Designing a minibinder for a Geminicoccus GreA/GreB family elongation factor

The target is a GreA/GreB family transcription elongation factor from Geminicoccus, or possibly one domain of it. Its site combines a proline-containing loop near the N-terminus, a helical face bearing arginines, and loops and strands toward the C-terminus. The binder is a 63-residue minibinder.

Target sequence: MSRAFVKETDDDTADALPDRPVSTERNLVTPSGYRQIEERLAYWRAQDMNAPADDLTAKARIARELRYWTARWSSAELIEPPAEPEQVVFGTTVTLRHPDDRMQVISLVGEDESAPEDGRIAWTAPLARALIGLEEGEVVRFHDEDLEIVTIEPVAESVG

Starting binder: QNEPIVTEEELEEIWEELMKAIEAYENADLELYSDFEFEQMPSRIIELIIIYLILFFRYLKQQ

The two are predicted to dock like this:
């Protein structure tokens, strides 16, 4: 197949990829999350400057990412973690005790900051929504388990 | 060469991102993901598969 055929394939693939949807939830971000959005936007802008004009697949991918990160940057609502939180809110880290005494540590952060494998969940996740507004010592019933809120702390800054 | 060349490193990066996305979806505890996040996982996986295949066939042509 010729180079023209490859370019035609690239165009078809670009047309097949859906736009990256943008969340309709409020875009609350921690200071670290705001910096991450800025870093992602800067990264994709640099890719755009360096992309070959005839690599239509790369250009389509870059444009898709720029659209997403520009929207996230423009909608970002920076929330400083409260220094001495009295209840579970955005920007807090919560230690939960499970019925079997297993301890779970989770931080309530923005949707783009979510990494549940590292203990960070979006403030809009079901578990986060169940915890928001509760205080240390309270017990919440969640999926047939009683979870005790042991400590509430401000989320730690993850990047310097 | 003057044109960007697809490297093994580039393919490996996309593959690793794809595997990470699949693992996240397979292991997703729905209580730890917003509805929006979870709804996007299949779409992201499909996107990565398509990108990988395009780059993989480009790489083969360079050989």
């Amino acid at each position: 197949m010729s180079r023209a055929f490859v370019k035609e394939t690239d165009d078809d693939t670009a047309d097949a990829l859906p736009d990256r949807p943008v969340s309709t939830e409020r875009n609350l971000v921690t200071p670290s999350g705001y910096r991450q959005i800025e870093e992602r936007l800067a990264y994709w802008r640099a890719q755009d400057m360096n992309a070959p004009a005839d690599d239509l697949t790369a250009k389509a991918r870059i444009a898709r990412e720029l659209r997403y990160w520009t929207a996230r940057w423009s909608s970002a609502e920076l929330i400083e973690p409260p220094a001495e939180p009295e209840q579970v809110v955005f920007g807090t880290t919560v230690t939960l005790r499970h019925p079997d005494d297993r301890m779970q540590v989770i931080s309530l952060v923005g949707e783009d900051e979510s990494a549940p494998e590292d203990g960070r969940i979006a403030w809009t996740a079901p578990l986060a929504r169940a915890l928001i507004g509760l205080e240390e010592g309270e017990v919440v019933r969640f999926h047939d388990e009683d979870l005790e809120i042991v400590t509430i702390e401000p989320v730690a800054e993850s990047v310097g | 060469q003057n044109e960007p060349i697809v490297t093994e490193e580039e393919l490996e990066e996309i593959w690793e991102e794809l595997m990470k996305a699949i693992e996240a979806y397979e292991n997703a505890d729905l209580e730890l993901y917003s509805d929006f996040e979870f709804e996007q996982m299949p779409s992201r996986i499909i996107e990565l598969i398509i990108i990988y295949l395009i780059l993989f066939f480009r790489y083969l042509k360079q050989q």

All structures and outcomes are computed, with changes in binding taken from a model's assessment of each predicted interface. Every substitution is made in the binder and compared with the working design, the best so far.

Trial 1 is F36N, in the binder's second helix, where the phenylalanine lies against target P21, V22 and S23. Predicted binding is improved. The asparagine stays against S23 and hydrogen-bonds to its backbone. Binder E39 now meets target P21, and binder Q40 bonds to target R20 and the P21 backbone. Farther along, binder I54 leaves target T57 and binder R58 loses its salt bridge to target D55. A small polar group may let the helix settle closer to this loop's exposed backbone. F36N enters the working design.

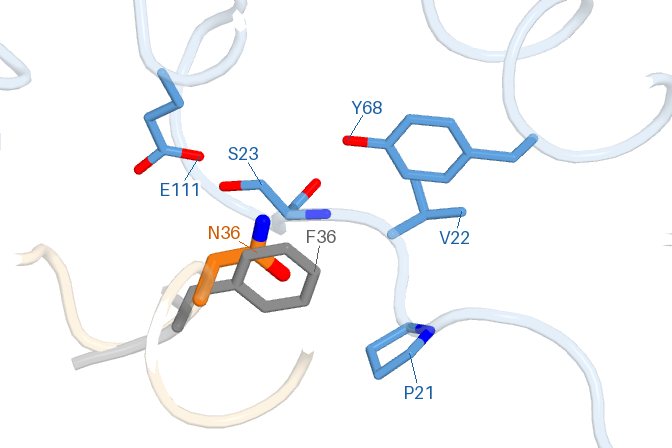
F36N beside target P21, V22 and S23, with the old side chain gray, the new one orange and target residues blue. Throughout, dashed lines are the polar contacts of just the one model drawn; the discussion ignores those that don't recur across predictions.

Trial 2 makes S43L in the same helix, replacing a serine that touches target P21 and hydrogen-bonds to R64. This leaves predicted binding essentially unchanged. Leucine rests on target P18 and P21, and binder I50 and I54 pick up target T13 and T57, but hydrogen bonds disappear here and at binder S34, N36 and Q40. The added nonpolar contact seems to offset the polar losses. S43 stays.

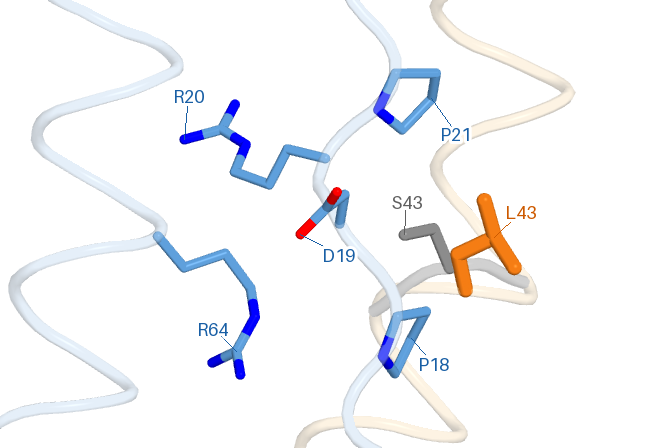
S43L with target P18, P21 and R64.

Trial 3 is P4R, in the binder's N-terminal loop, where the proline currently sits against target D55. The result is improved predicted binding. Arginine keeps that contact and adds a salt bridge to D55, so charge pairing is the likely benefit. The working design now carries F36N and P4R.

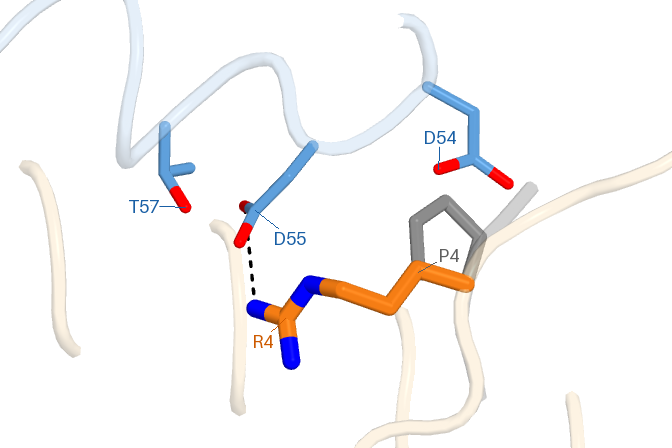
P4R near target D54, D55 and T57.

Trial 4 changes the neighboring loop residue with E3Q. The glutamate only grazes target D54. Predicted binding is about the same. Glutamine is just as marginal a contact, so removing the negative charge probably relieves little repulsion. E3 is retained.

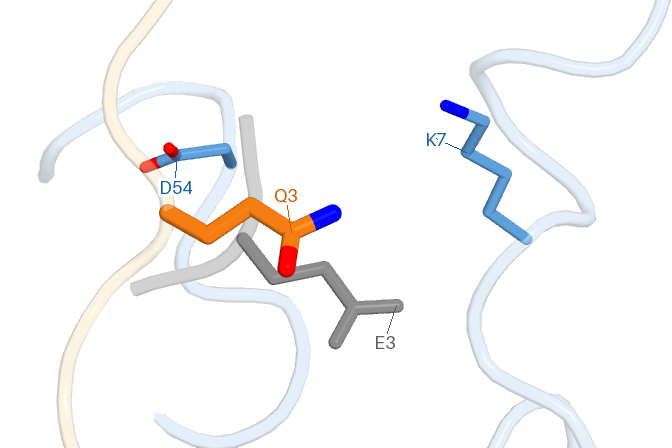
E3Q with target K7 and D54.

In trial 5, L32Y replaces a leucine in the loop before the second helix, nestled against target P116, I121 and L127. Predicted binding holds steady. Tyrosine covers the same hydrophobic patch and adds a hydrogen bond to target Q104. That bond may do little more than replace bonds to water. The working design keeps L32.

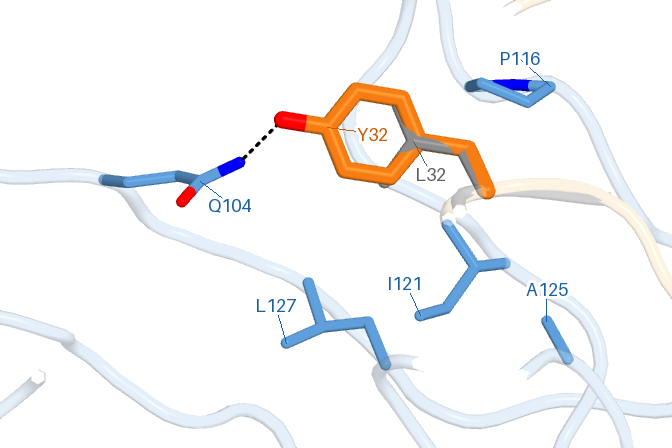
L32Y among target Q104, P116, I121 and L127.

Trial 6, E37K, reverses the charge of a second-helix residue that hydrogen-bonds to target S114. Predicted binding is reduced. Lysine hardly reaches S114. Binder S34 loses its bond to target E111, and binder N36 and Q40 lose their existing bonds to the target backbone, although they find new partners in the P21 backbone and Y68, respectively. The glutamate probably helps position this end of the helix by accepting a hydrogen bond, which lysine's side chain cannot do. E37 stays.

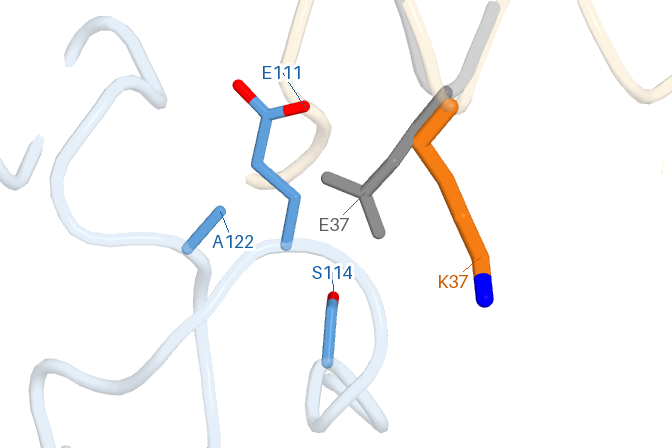
E37K beside target E111, S114 and A122.

Trial 7 is Q40W, one helical turn along. The glutamine lies against target P21 and hydrogen-bonds to its backbone and to R20. Here predicted binding is greatly reduced. Tryptophan spreads over target D19, R20 and P21 without those bonds. Binder E39 and S43 lose contact with P21, and binder N36 loses its bond to target S23, while the salt bridge from binder R58 to target D55 returns. The bulky ring appears to displace its neighbors from the loop. The substitution is dropped.

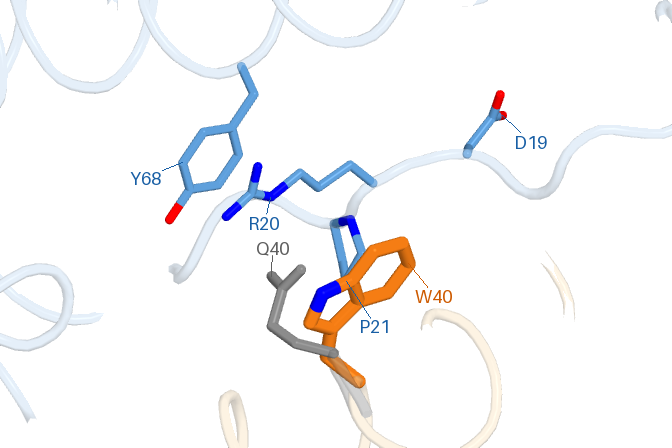
Q40W with target D19, R20, P21 and Y68.

Trial 8 introduces E47M in the middle of the second helix. The glutamate forms salt bridges with target R61 and R64 but also sits near the like charge of target E65. With this substitution, predicted binding is improved. Methionine lies against target L17, P18, R61 and R64. Binder Q40 gains contact with target R20 and Y68, including a hydrogen bond to Y68, but gives up its bond to the P21 backbone, and binder S34 loses its bond to target E111. Arginines have long hydrocarbon stems, and covering these along with L17 and P18 may be worth more than the salt bridges. Relief of repulsion from E65 could also contribute. E47M joins the working design.

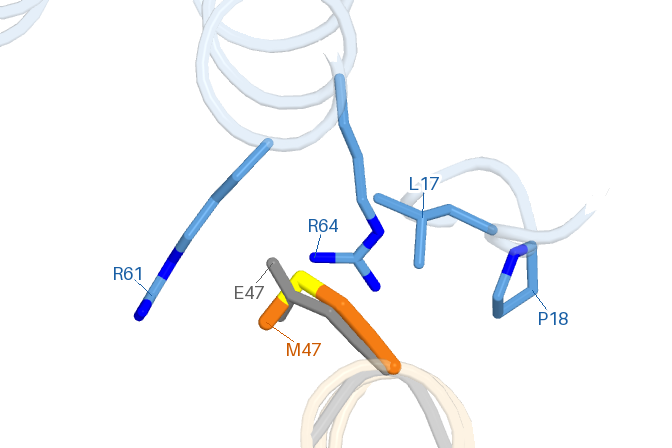
E47M among target L17, P18, R61 and R64.

Trial 9 is L48P, at the next helical position, where leucine makes only glancing contact with target R61. Predicted binding is sharply reduced, and the model cannot place the binder reliably. Proline lacks the backbone NH that a helix needs for hydrogen bonding, so it probably distorts the helix carrying much of the interface. L48 remains.

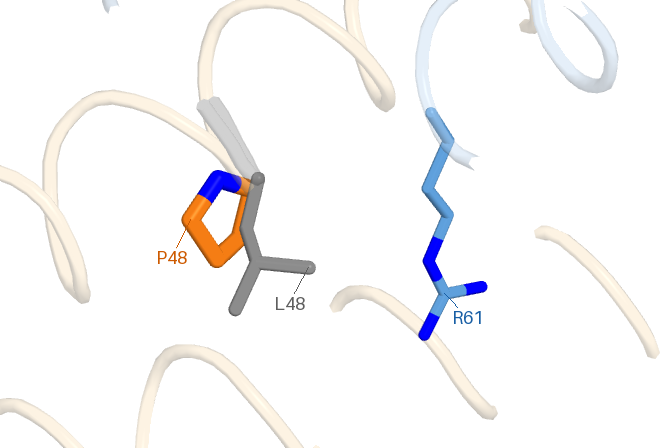
L48P near target R61.

Trial 10 makes E31M in the binder's central loop. The glutamate lies against target F142 and H143 and hydrogen-bonds to H143, while its backbone bonds to the backbone of target L127. There is no real change in predicted binding. Methionine keeps the backbone bond and the contact with both rings, suggesting that the lost bond to H143 is dispensable. E31 is kept.

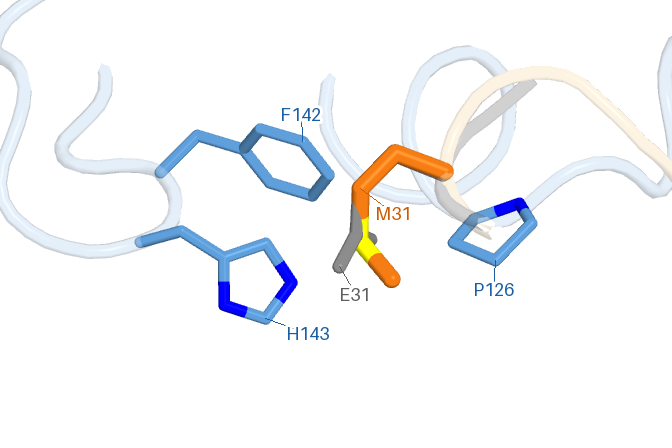
E31M with target P126, F142 and H143.

Trial 11, R44N, replaces a second-helix arginine that sits close to the like charge of target R61. Predicted binding is effectively unchanged. Asparagine removes that pairing and hydrogen-bonds to target R64. The contacts look more favorable, and they do not explain the absence of a gain. R44 stays.

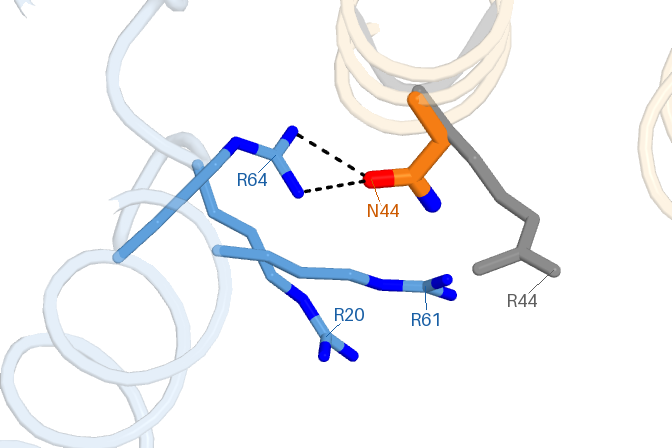
R44N with target R20, R61 and R64.

Trial 12 is E31R, again replacing the glutamate that meets target L127, F142 and H143. Predicted binding stays level. Like methionine, arginine loses the hydrogen bond to H143 but keeps the other contacts. Negative, neutral and positive residues all fare alike, so the backbone bond and a long side chain against the rings probably matter more than charge. The working design keeps E31.

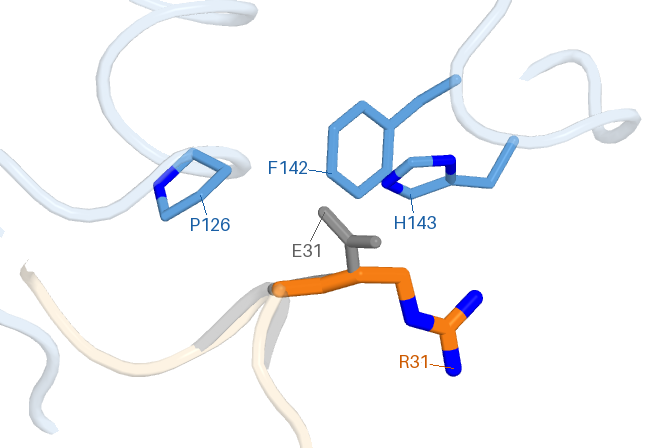
E31R with target P126, F142 and H143.

Trial 13 makes E39Q, where the helical glutamate rests against target P21. The substitution leaves predicted binding much as it was. Glutamine only brushes P21, and binder R4 gains contact with target D54. Neither the charge nor close contact seems essential at this position. E39 is retained.

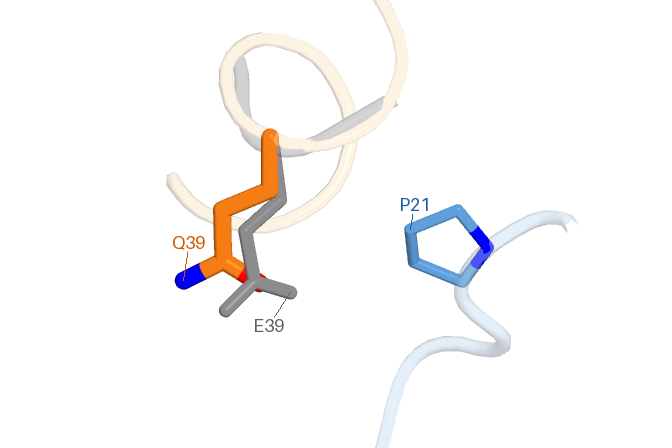
E39Q beside target P21.

Trial 14 is Q1N, at the binder's N-terminus, which has no lasting contact with the target. Predicted binding is unchanged. Asparagine also stays clear, as might be expected for a free chain end, and binder R4 again touches target D54 without evident benefit. Q1 stays.

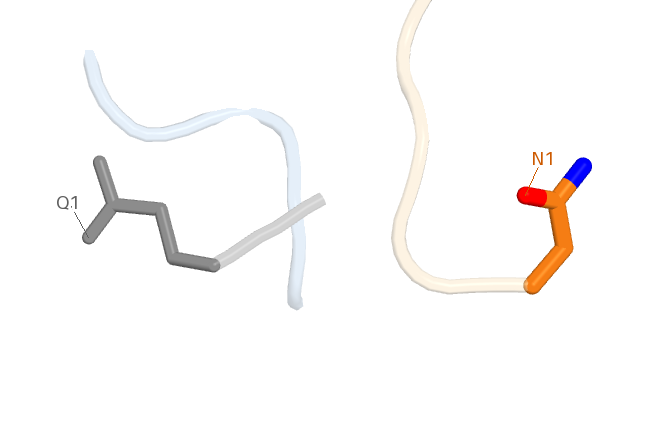
Q1N, with the old binder laid onto the new pose and no target residue close enough to draw.

Trial 15 introduces Y33P in the central loop, where tyrosine leans on target P116. Predicted binding is heavily reduced, with no dependable placement of the binder. Proline restricts backbone angles and may prevent the loop from presenting binder E31 and L32 to the target. It is not carried forward.

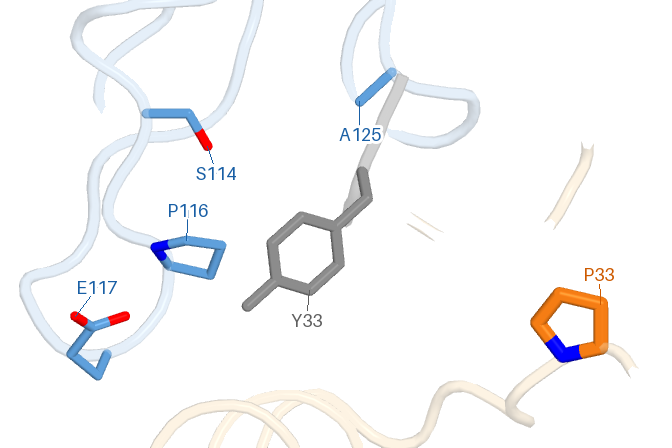
Y33P, with the variant laid onto the earlier design's pose, near target S114, P116, E117 and A125.

Trial 16, Y33I, replaces the same tyrosine against target P116. Predicted binding shows no appreciable change. Isoleucine makes only light contact with target P116, A125 and P126, and binder E3 comes near the like charge of target D10. The aromatic ring therefore seems dispensable, which supports a backbone explanation for the proline result. Y33 is kept.

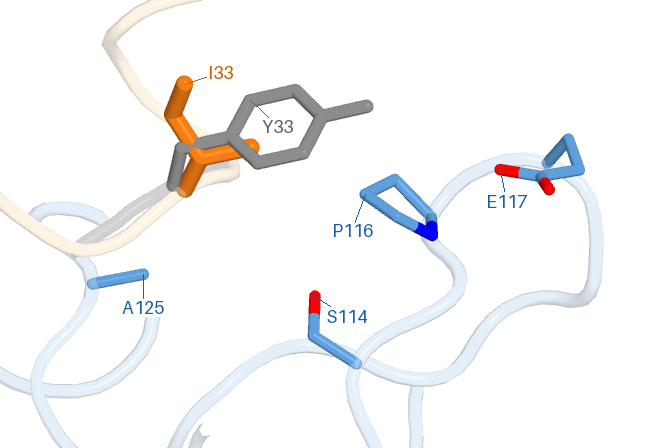
Y33I near target S114, P116, E117 and A125.

Trial 17 is M47L, replacing the methionine that spans target L17, P18, R61 and R64. The outcome is reduced predicted binding. Leucine keeps L17 and R64 but loses P18 and R61. Hydrophobicity alone apparently does not account for methionine's advantage, and its longer, unbranched chain probably fits this surface better. M47 stays.

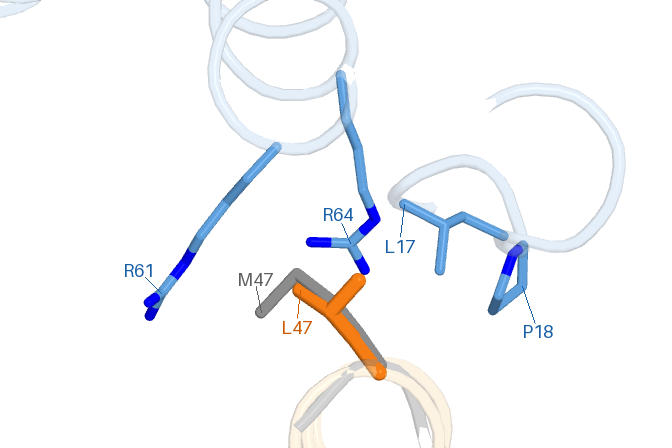
M47L among target L17, P18, R61 and R64.

The best design overall carries P4R, F36N and E47M, and its predicted binding is greatly improved over the start, with a confidently modelled interface.

Final binder: QNERIVTEEELEEIWEELMKAIEAYENADLELYSDNEFEQMPSRIIMLIIIYLILFFRYLKQQ

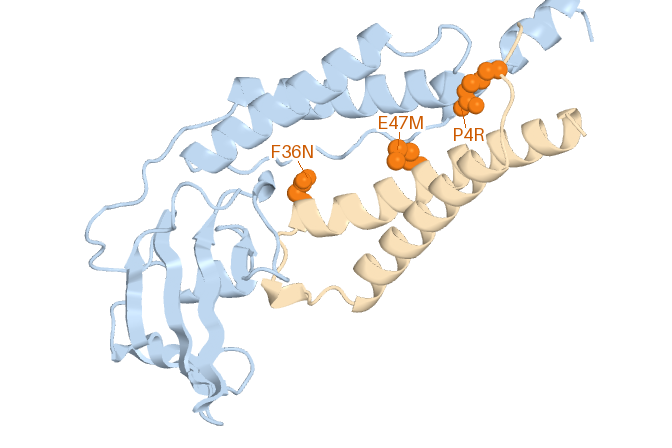
The whole final complex, with the target pale blue, the binder pale orange and side chains that differ from the start as orange spheres.

Against this target, the predictions favor an intact second helix that presents polar residues at its start and nonpolar residues farther along. Binder position 36 prefers a small amide to phenylalanine beside target S23, position 37 a hydrogen-bond acceptor for target S114, and position 40 a slim polar side chain for target R20 and Y68. Position 47 does best with flexible methionine across target L17, P18, R61 and R64. Binder I46, I50, I51 and I54 extend that nonpolar face in the model, though none is tested.

Outside the helix, the predictions favor arginine at binder position 4 to pair with target D55. The central loop contributes a backbone bond from position 31 to target L127, and leucine or tyrosine at 32 covers target P116, I121 and L127. Binder positions 1, 3, 31, 39, 43 and 44 tolerate the substitutions tried without gaining from them. The predictions argue against proline at 33 or 48, tryptophan at 40, lysine at 37, and leucine in place of methionine at 47.